Minibinder mutations against tobacco pathogenesis-related protein R

The target was the major form of pathogenesis-related protein R from Nicotiana tabacum. Its site combined strands bearing acidic and hydrophobic side chains with several surrounding loops.

Target sequence: ATFDIVNKCTYTVWAAASPGGGRRLDSGQSWSINVNPGTVQARIWGRTNCNFDGSGRGNCETGDCNGMLECQGYGKAPNTLAEFALNQPNQDFVDISLVDGFNIPMEFSPTNGGCRNLRCTAPINEQCPAQLKTQGGCNNPCTVIKTNEYCCTNGPGSCGPTDLSRFFKERCPDAYSYPQDDPTSLFTCPSGTNYRVVFCP

Starting minibinder, 67 residues: QKMTDYERFVELAQKFADKQGVELKDVSGYEPTTEMYFFVINRANLTDEEAKEFYIAWKRLVWEIEN

In silico complex, binder last:
């Protein structure tokens, strides 16, 4: 599948993909990547306030992937995530997830209109509860408070929405607000769908 | 009784291996450093709802391992 990654923010975003690597996107720039059929556990996110040297080593304020320009794995919270699994086998699973927090507004949508457009564009950073605020973003409560109530680590059905997860869910109803938020957060597209991820749509 | 995310994942993997007439060990990997199975099963005979159920179980297991 083809993923078109577009930066419509007024600031530079260092796009990241696992798989896919990473690339600097100045305002208005785009990056197209191909993701192999059958790919699972895949993520696209944006990184902010990065500094990289000529060898592609440095760090980012949000979404940092072990200080590498070309990510070889997942980023560090907070980061708004586009998550997907392709060709399973007749459908793709897609979501926006805030379980690793929020940094950049995002749209994650099919390019041909065959399934739902996913958006999370509310002013989450501006309205972030004080206990969840962090440099450049808004943490999910699971990042800050490592209990089953927030992290859902005691098996199926062991957790539910909380006042802190509702902060995210009310602002981005289609996005995961806590780890077991599947019924309102996980969506499908036909196998073979191509996608667009837009920062600051 | 509350099942762990790993037990739920294995339960579904076993169910789907049985549906395909194969042994679980032949369609899944075992990672000795975590002592857990991961699942590489042909999903062609699963309904869309079964495939979604299995995906959710796997997603939750991965989350638990990573957190």

The binder initially made most of its contacts through helix 3. All structures and binding effects here were computed and should be read as predictions, not measurements. Each round mutated the parent sequence, meaning the best design up to that point.

1. Relative to the starting design, Asp5Lys+Trp58Phe+Lys59Tyr was predicted to disfavor complex formation. Positions 5 and 58 lost steady contact with the target, and Tyr59 exchanged lysine's salt bridge to target Glu83 for a hydrogen bond to the Gln41 backbone. Losing the charge pair may have mattered, but the binder also shifted position, and no mutation was isolated.

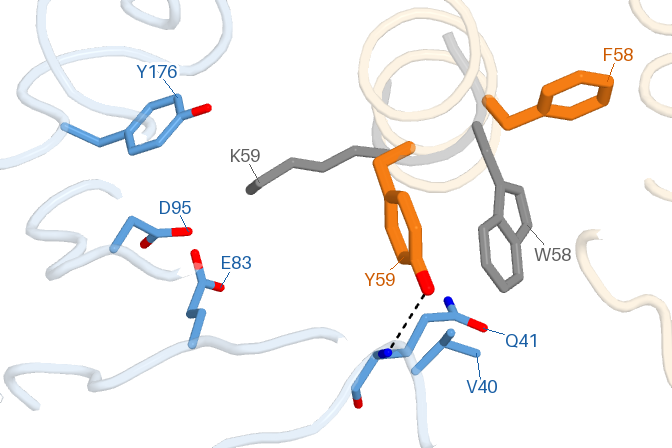
Lys59Tyr and Trp58Phe, with old side chains gray, new ones orange, and target residues, including Val40, Gln41 and Glu83, blue. Here and below, any dashes link polar atoms that lie close in one sampled model; the text goes by what most predictions agree on, which may be fewer bonds.

2. Met3Leu+Arg60Glu+Glu66Arg was modeled as probably neutral and was not kept. Glu60 replaced a salt bridge to target Asp182 with a like-charge approach. Arg66 paired with target Asp100 and lay against Tyr74, but also neared the target's Arg43, so electrostatic gains and losses may have canceled.

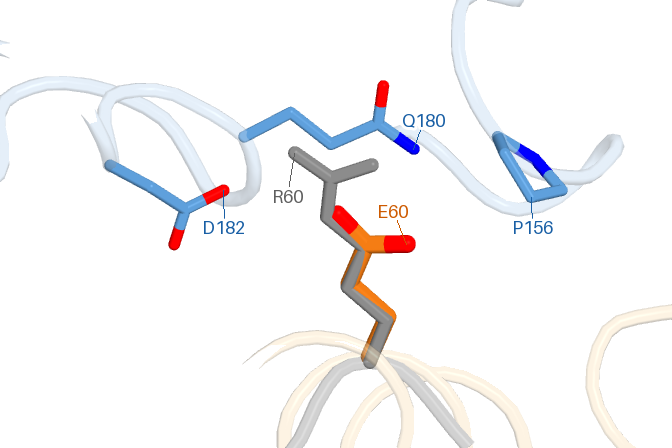
Arg60Glu beside target Gln180 and Asp182.

3. With Arg43Leu+Trp58Ser+Arg60Asn introduced, binding was predicted to weaken. Leu43 lost target Gln88 and Pro89, while Ser58 hydrogen-bonded to target Gln41 without tryptophan's packing. The salt bridges from binder positions 59 and 60 also disappeared, leaving several plausible causes.

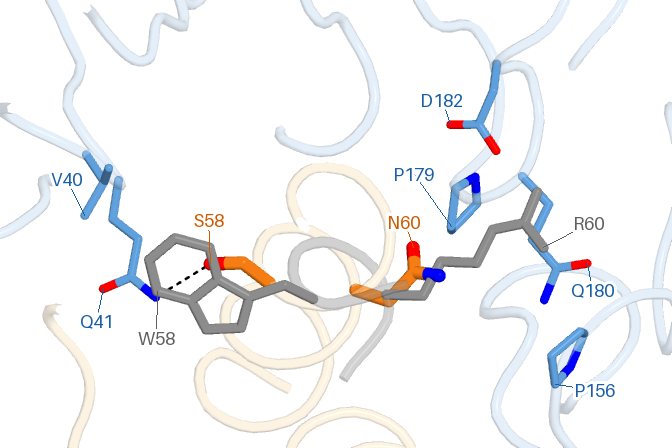
Arg60Asn and Trp58Ser with target Val40, Gln41, Pro179 and Asp182.

4. Compared with the parent sequence, Trp58Tyr was predicted to favor complex formation strongly, and it was carried forward. This helix 3 tyrosine preserved the packing against target Val40 and Gln41 and added a hydrogen bond to Gln41. A ring with a hydroxyl plausibly suited this partly nonpolar, partly polar patch. On binder helix 2, Tyr37 and Phe38 also gained contacts with target Gln88 and Val40, respectively.

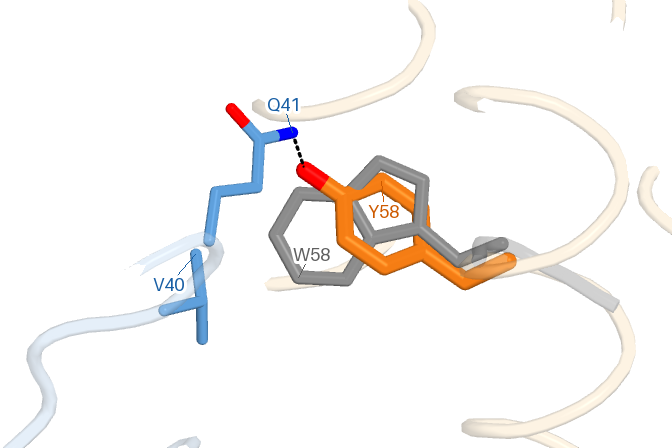
Trp58Tyr beside target Val40 and Gln41.

5. Lys52Ser+Tyr55Trp+Lys59Leu was modeled as probably a much worse binder. In the parent, these helix 3 residues covered target Ala85, Phe93 and Leu186 and paired with Glu83. The mutant could not be placed reliably on the target, so its contacts offered no explanation.

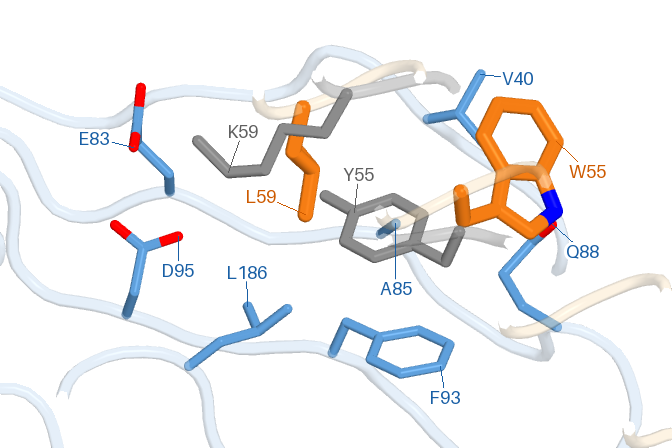
Tyr55Trp and Lys59Leu with target Glu83, Ala85, Phe93 and Leu186.

6. Introducing Thr4Leu+Lys59Gln+Trp63Tyr weakened predicted binding sharply. Uncharged Gln59 lost the salt bridge to target Glu83. Trp63 had rested against target Val99, Cys142 and Pro179 and hydrogen-bonded to the Cys151 backbone, whereas the smaller tyrosine only grazed that area. Either loss could have contributed, while position 4 stayed peripheral.

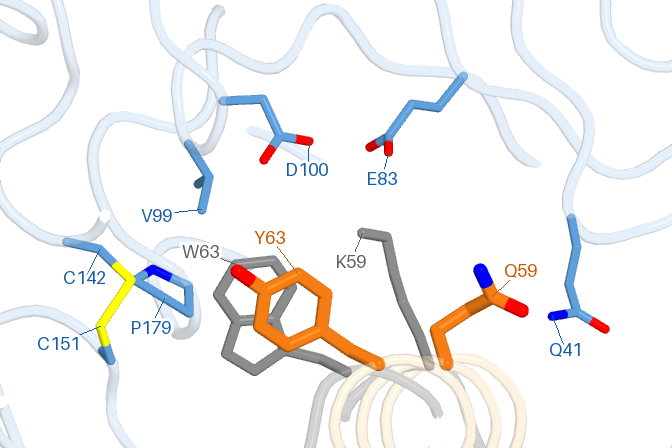
Trp63Tyr and Lys59Gln with target Glu83, Val99, Cys142 and Pro179.

7. Against the parent sequence, Asp5Tyr seemed to leave modeled complex formation unaffected and was not adopted. On helix 1, aspartate had touched only target Gly155. Tyrosine added packing against target Cys152 and Pro156, with hydrogen bonds to Gln180 and the Cys152 backbone. However, binder Arg60 lost target Gln180 and Asp182, perhaps offsetting the gain.

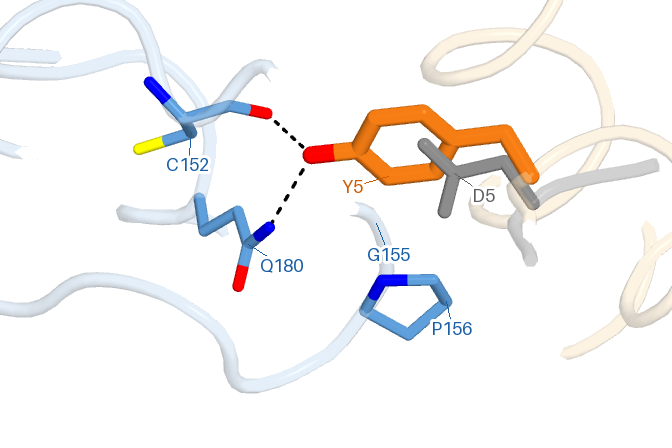
Asp5Tyr among target Cys152, Gly155, Pro156 and Gln180.

8. Asp5Tyr+Arg60His+Glu66Asp was computed to be probably a slightly better binder and became the parent sequence. Tyr5 again lay along the target's Cys152 to Pro156 loop. His60 met target Asp182 through packing and a hydrogen bond instead of a salt bridge, and position 66 remained marginal. Histidine may have fitted more easily alongside Tyr5, although its effect was not separated from that of Asp66.

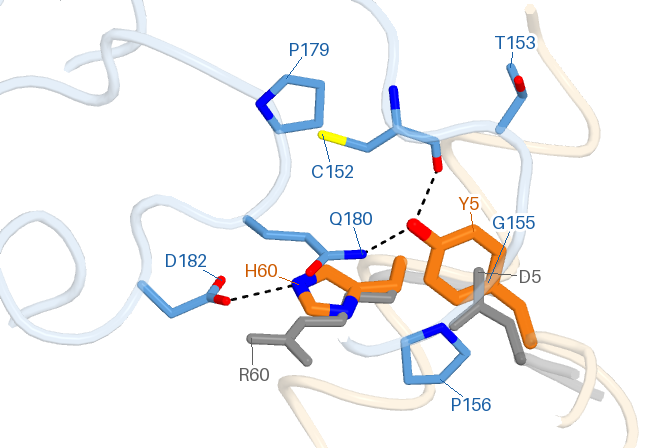
Asp5Tyr and Arg60His with target Cys152, Pro156, Gln180 and Asp182.

9. With Glu53Gln+Tyr58Phe+His60Arg, binding was expected to weaken greatly. Lacking the hydroxyl, Phe58 lost the hydrogen bond to target Gln41, and it also left Val40. Arg60 regained its salt bridge to target Asp182, and position 53 stayed off the interface. The binder shifted, moving Tyr5 from its loop contacts to target Val40, so the cost may have reflected the whole rearrangement.

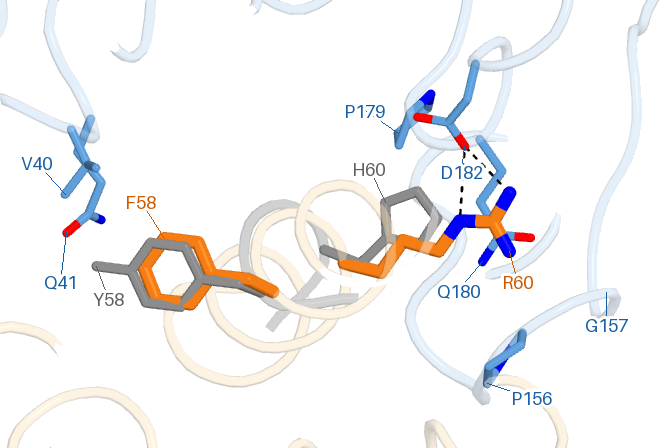
His60Arg and Tyr58Phe with target Val40, Gln41, Gln180 and Asp182.

10. Relative to the parent sequence, Tyr6Lys+Pro32Asp+Phe38Leu was predicted to favor complex formation slightly, and all three were kept. Positions 6 and 32 had no stable target contact before or after, and Leu38 only brushed target Val40, where phenylalanine had packed. Binder His60 picked up target Gln180, but the contacts did not clearly explain the gain.

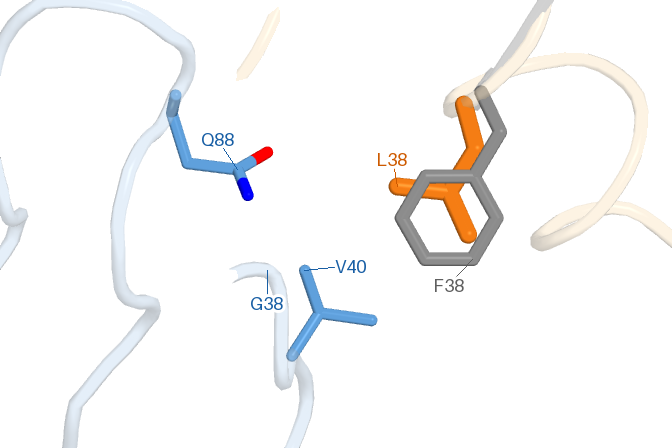
Phe38Leu near target Gly38, Val40 and Gln88.

11. Tyr37Leu+Ile41Val+Val62Thr was probably neutral by prediction, and the parent stood. Leu37 gave up tyrosine's hydrogen bond and packing with target Gln88 and leaned on Val40, while binder Val41 settled against target Gln88 and Pro89. Thr62 maintained contact with target Gln41. Helix 2 appeared to trade one set of contacts for a comparable one.

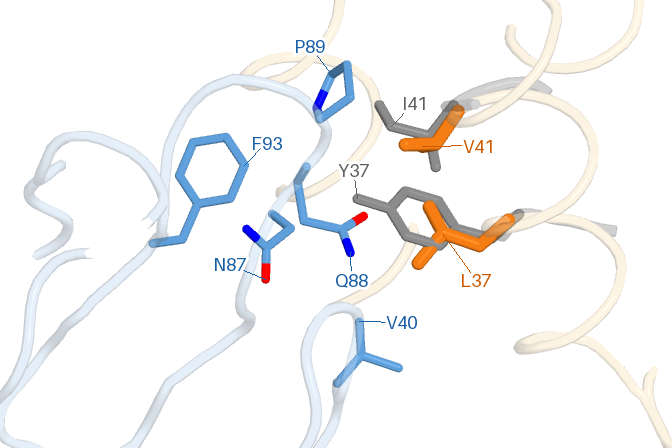
Tyr37Leu and Ile41Val with target Val40, Gln88 and Pro89.

12. When Thr4Trp+Thr34Leu+Trp63Leu was introduced, predicted binding weakened. Leu63 retained target Pro179 but no longer reached Val99 or Cys142, again suggesting that this surface suited a large ring. Nonpolar Leu34 also lost threonine's hydrogen bond to target Gln41. New packing of Trp4 against target Asn154 and Gly155 apparently did not compensate.

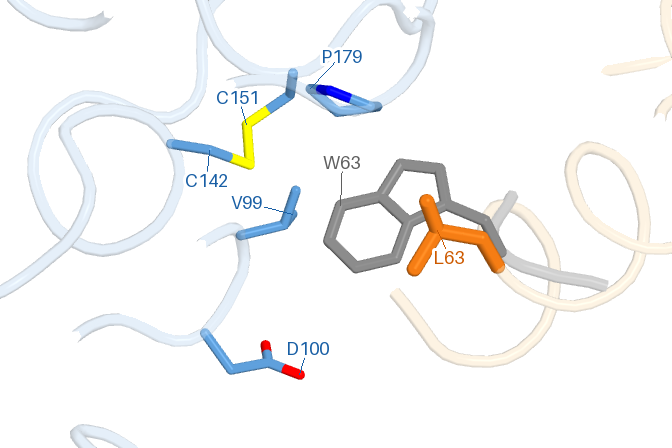
Trp63Leu beside target Val99, Cys142 and Pro179.

13. Compared with the parent sequence, Tyr5His+Asp48Ser+Val62Leu left computed complex formation about the same and was set aside. His5, another polar ring, preserved tyrosine's hydrogen bonds and most of its packing. Ser48 lost packing against target Gln91 but kept the backbone hydrogen bond, and Leu62 took over valine's contact with target Gln41.

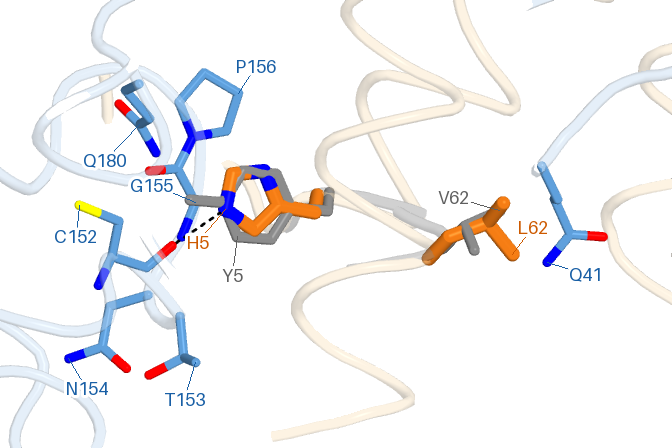
Tyr5His and Val62Leu with target Gln41, Cys152, Gly155 and Gln180.

14. Tyr37Asn was modeled as probably a worse binder. Asparagine still hydrogen-bonded to target Gln88 but no longer packed against it. Since leucine had been tolerated alongside other mutations in round 11, nonpolar bulk at this helix 2 position seemed more useful than the hydrogen bond alone.

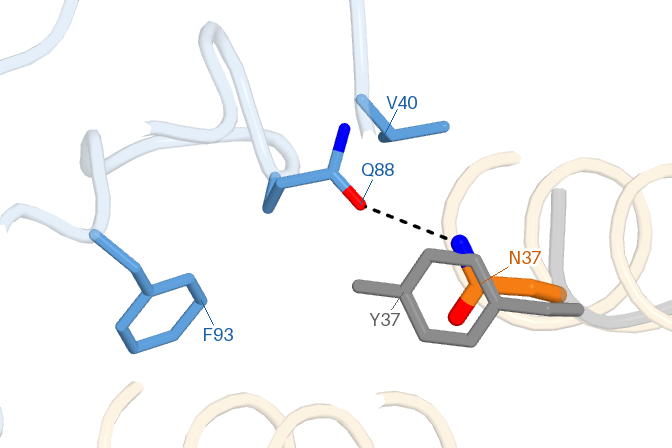
Tyr37Asn with target Val40, Gln88 and Phe93.

15. With Lys52Val in the binder, binding was expected to stay about the same, and the parent was retained. Valine held on to target Phe93 but lost Leu186. Lysine had formed no salt bridge here, so it was probably contributing through its hydrocarbon portion, which valine could partly replace.

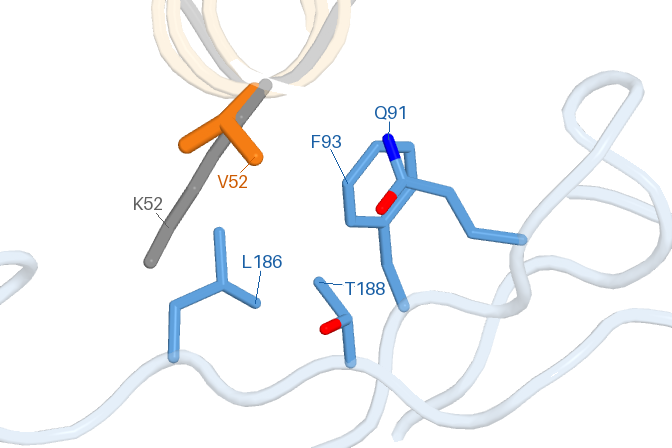
Lys52Val near target Phe93 and Leu186.

16. Relative to the parent sequence, Asp48Asn+His60Arg+Val62Leu had little predicted effect on complex formation and was not kept. Asn48 and Leu62 preserved the contacts with target Gln91 and Gln41. Arg60 formed a salt bridge with target Asp182 and exchanged Gln180 for Pro179. Arginine therefore seemed acceptable here, making it a less likely sole cause of the decline in round 9.

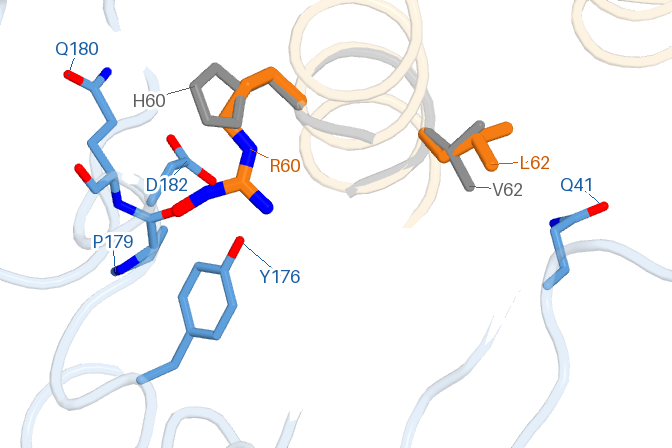
His60Arg and Val62Leu with target Gln41, Pro179 and Asp182.

17. Ala51Met+Tyr58Asn+Val62Lys was computed to be probably neutral and was not adopted. Asn58 kept only a glancing contact with target Gln41, which position 62 still touched, and binder Tyr5 lost part of its hold. The longer Met51 reached target Gln88 and Phe93, and binder Glu64 gained target Thr153 and Gly155. These additions may have balanced the loss of Tyr58.

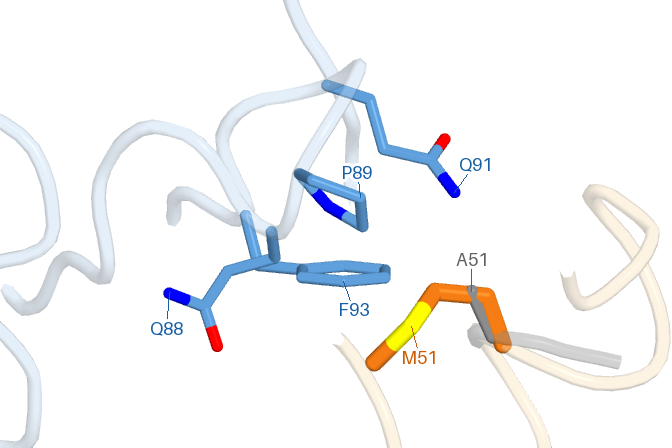
Ala51Met beside target Gln88 and Phe93.

The best design came from round 10 and carried Asp5Tyr+Tyr6Lys+Pro32Asp+Phe38Leu+Trp58Tyr+Arg60His+Glu66Asp. It was predicted to bind far better than the starting design, and its interface was modeled with confidence.

Final sequence: QKMTYKERFVELAQKFADKQGVELKDVSGYEDTTEMYLFVINRANLTDEEAKEFYIAYKHLVWEIDN

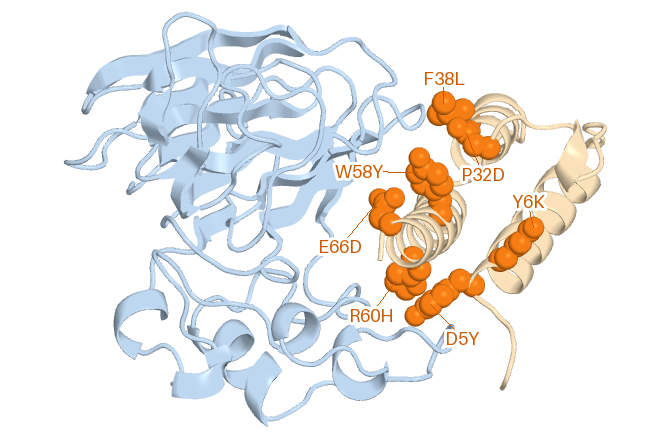
The final complex, with the target pale blue, the binder pale orange and side chains that differ from the start as orange spheres.

Overall, the predictions favored an interface carried by binder helix 3. The clearest gain came from Tyr58, which offered a ring to target Val40 and a hydrogen bond to Gln41. The favored designs also kept positively charged Lys59 facing target Glu83 and Asp95, and bulky Trp63 over target Val99, Cys142 and Pro179. Every variant replacing either fared worse, although each carried other mutations. Binder Tyr55 covered target Ala85, Phe93 and Leu186 but was never varied alone, and position 60 accepted histidine or arginine opposite target Asp182.

On the flanking helices, the models supported a side chain with nonpolar bulk at binder position 37 and accommodated a polar ring at position 5. Binder positions 48, 52 and 62 appeared tolerant. The predictions argued against removing the charge at 59, shrinking 63, placing a small polar residue at 37, or giving up Tyr58 without compensating contacts.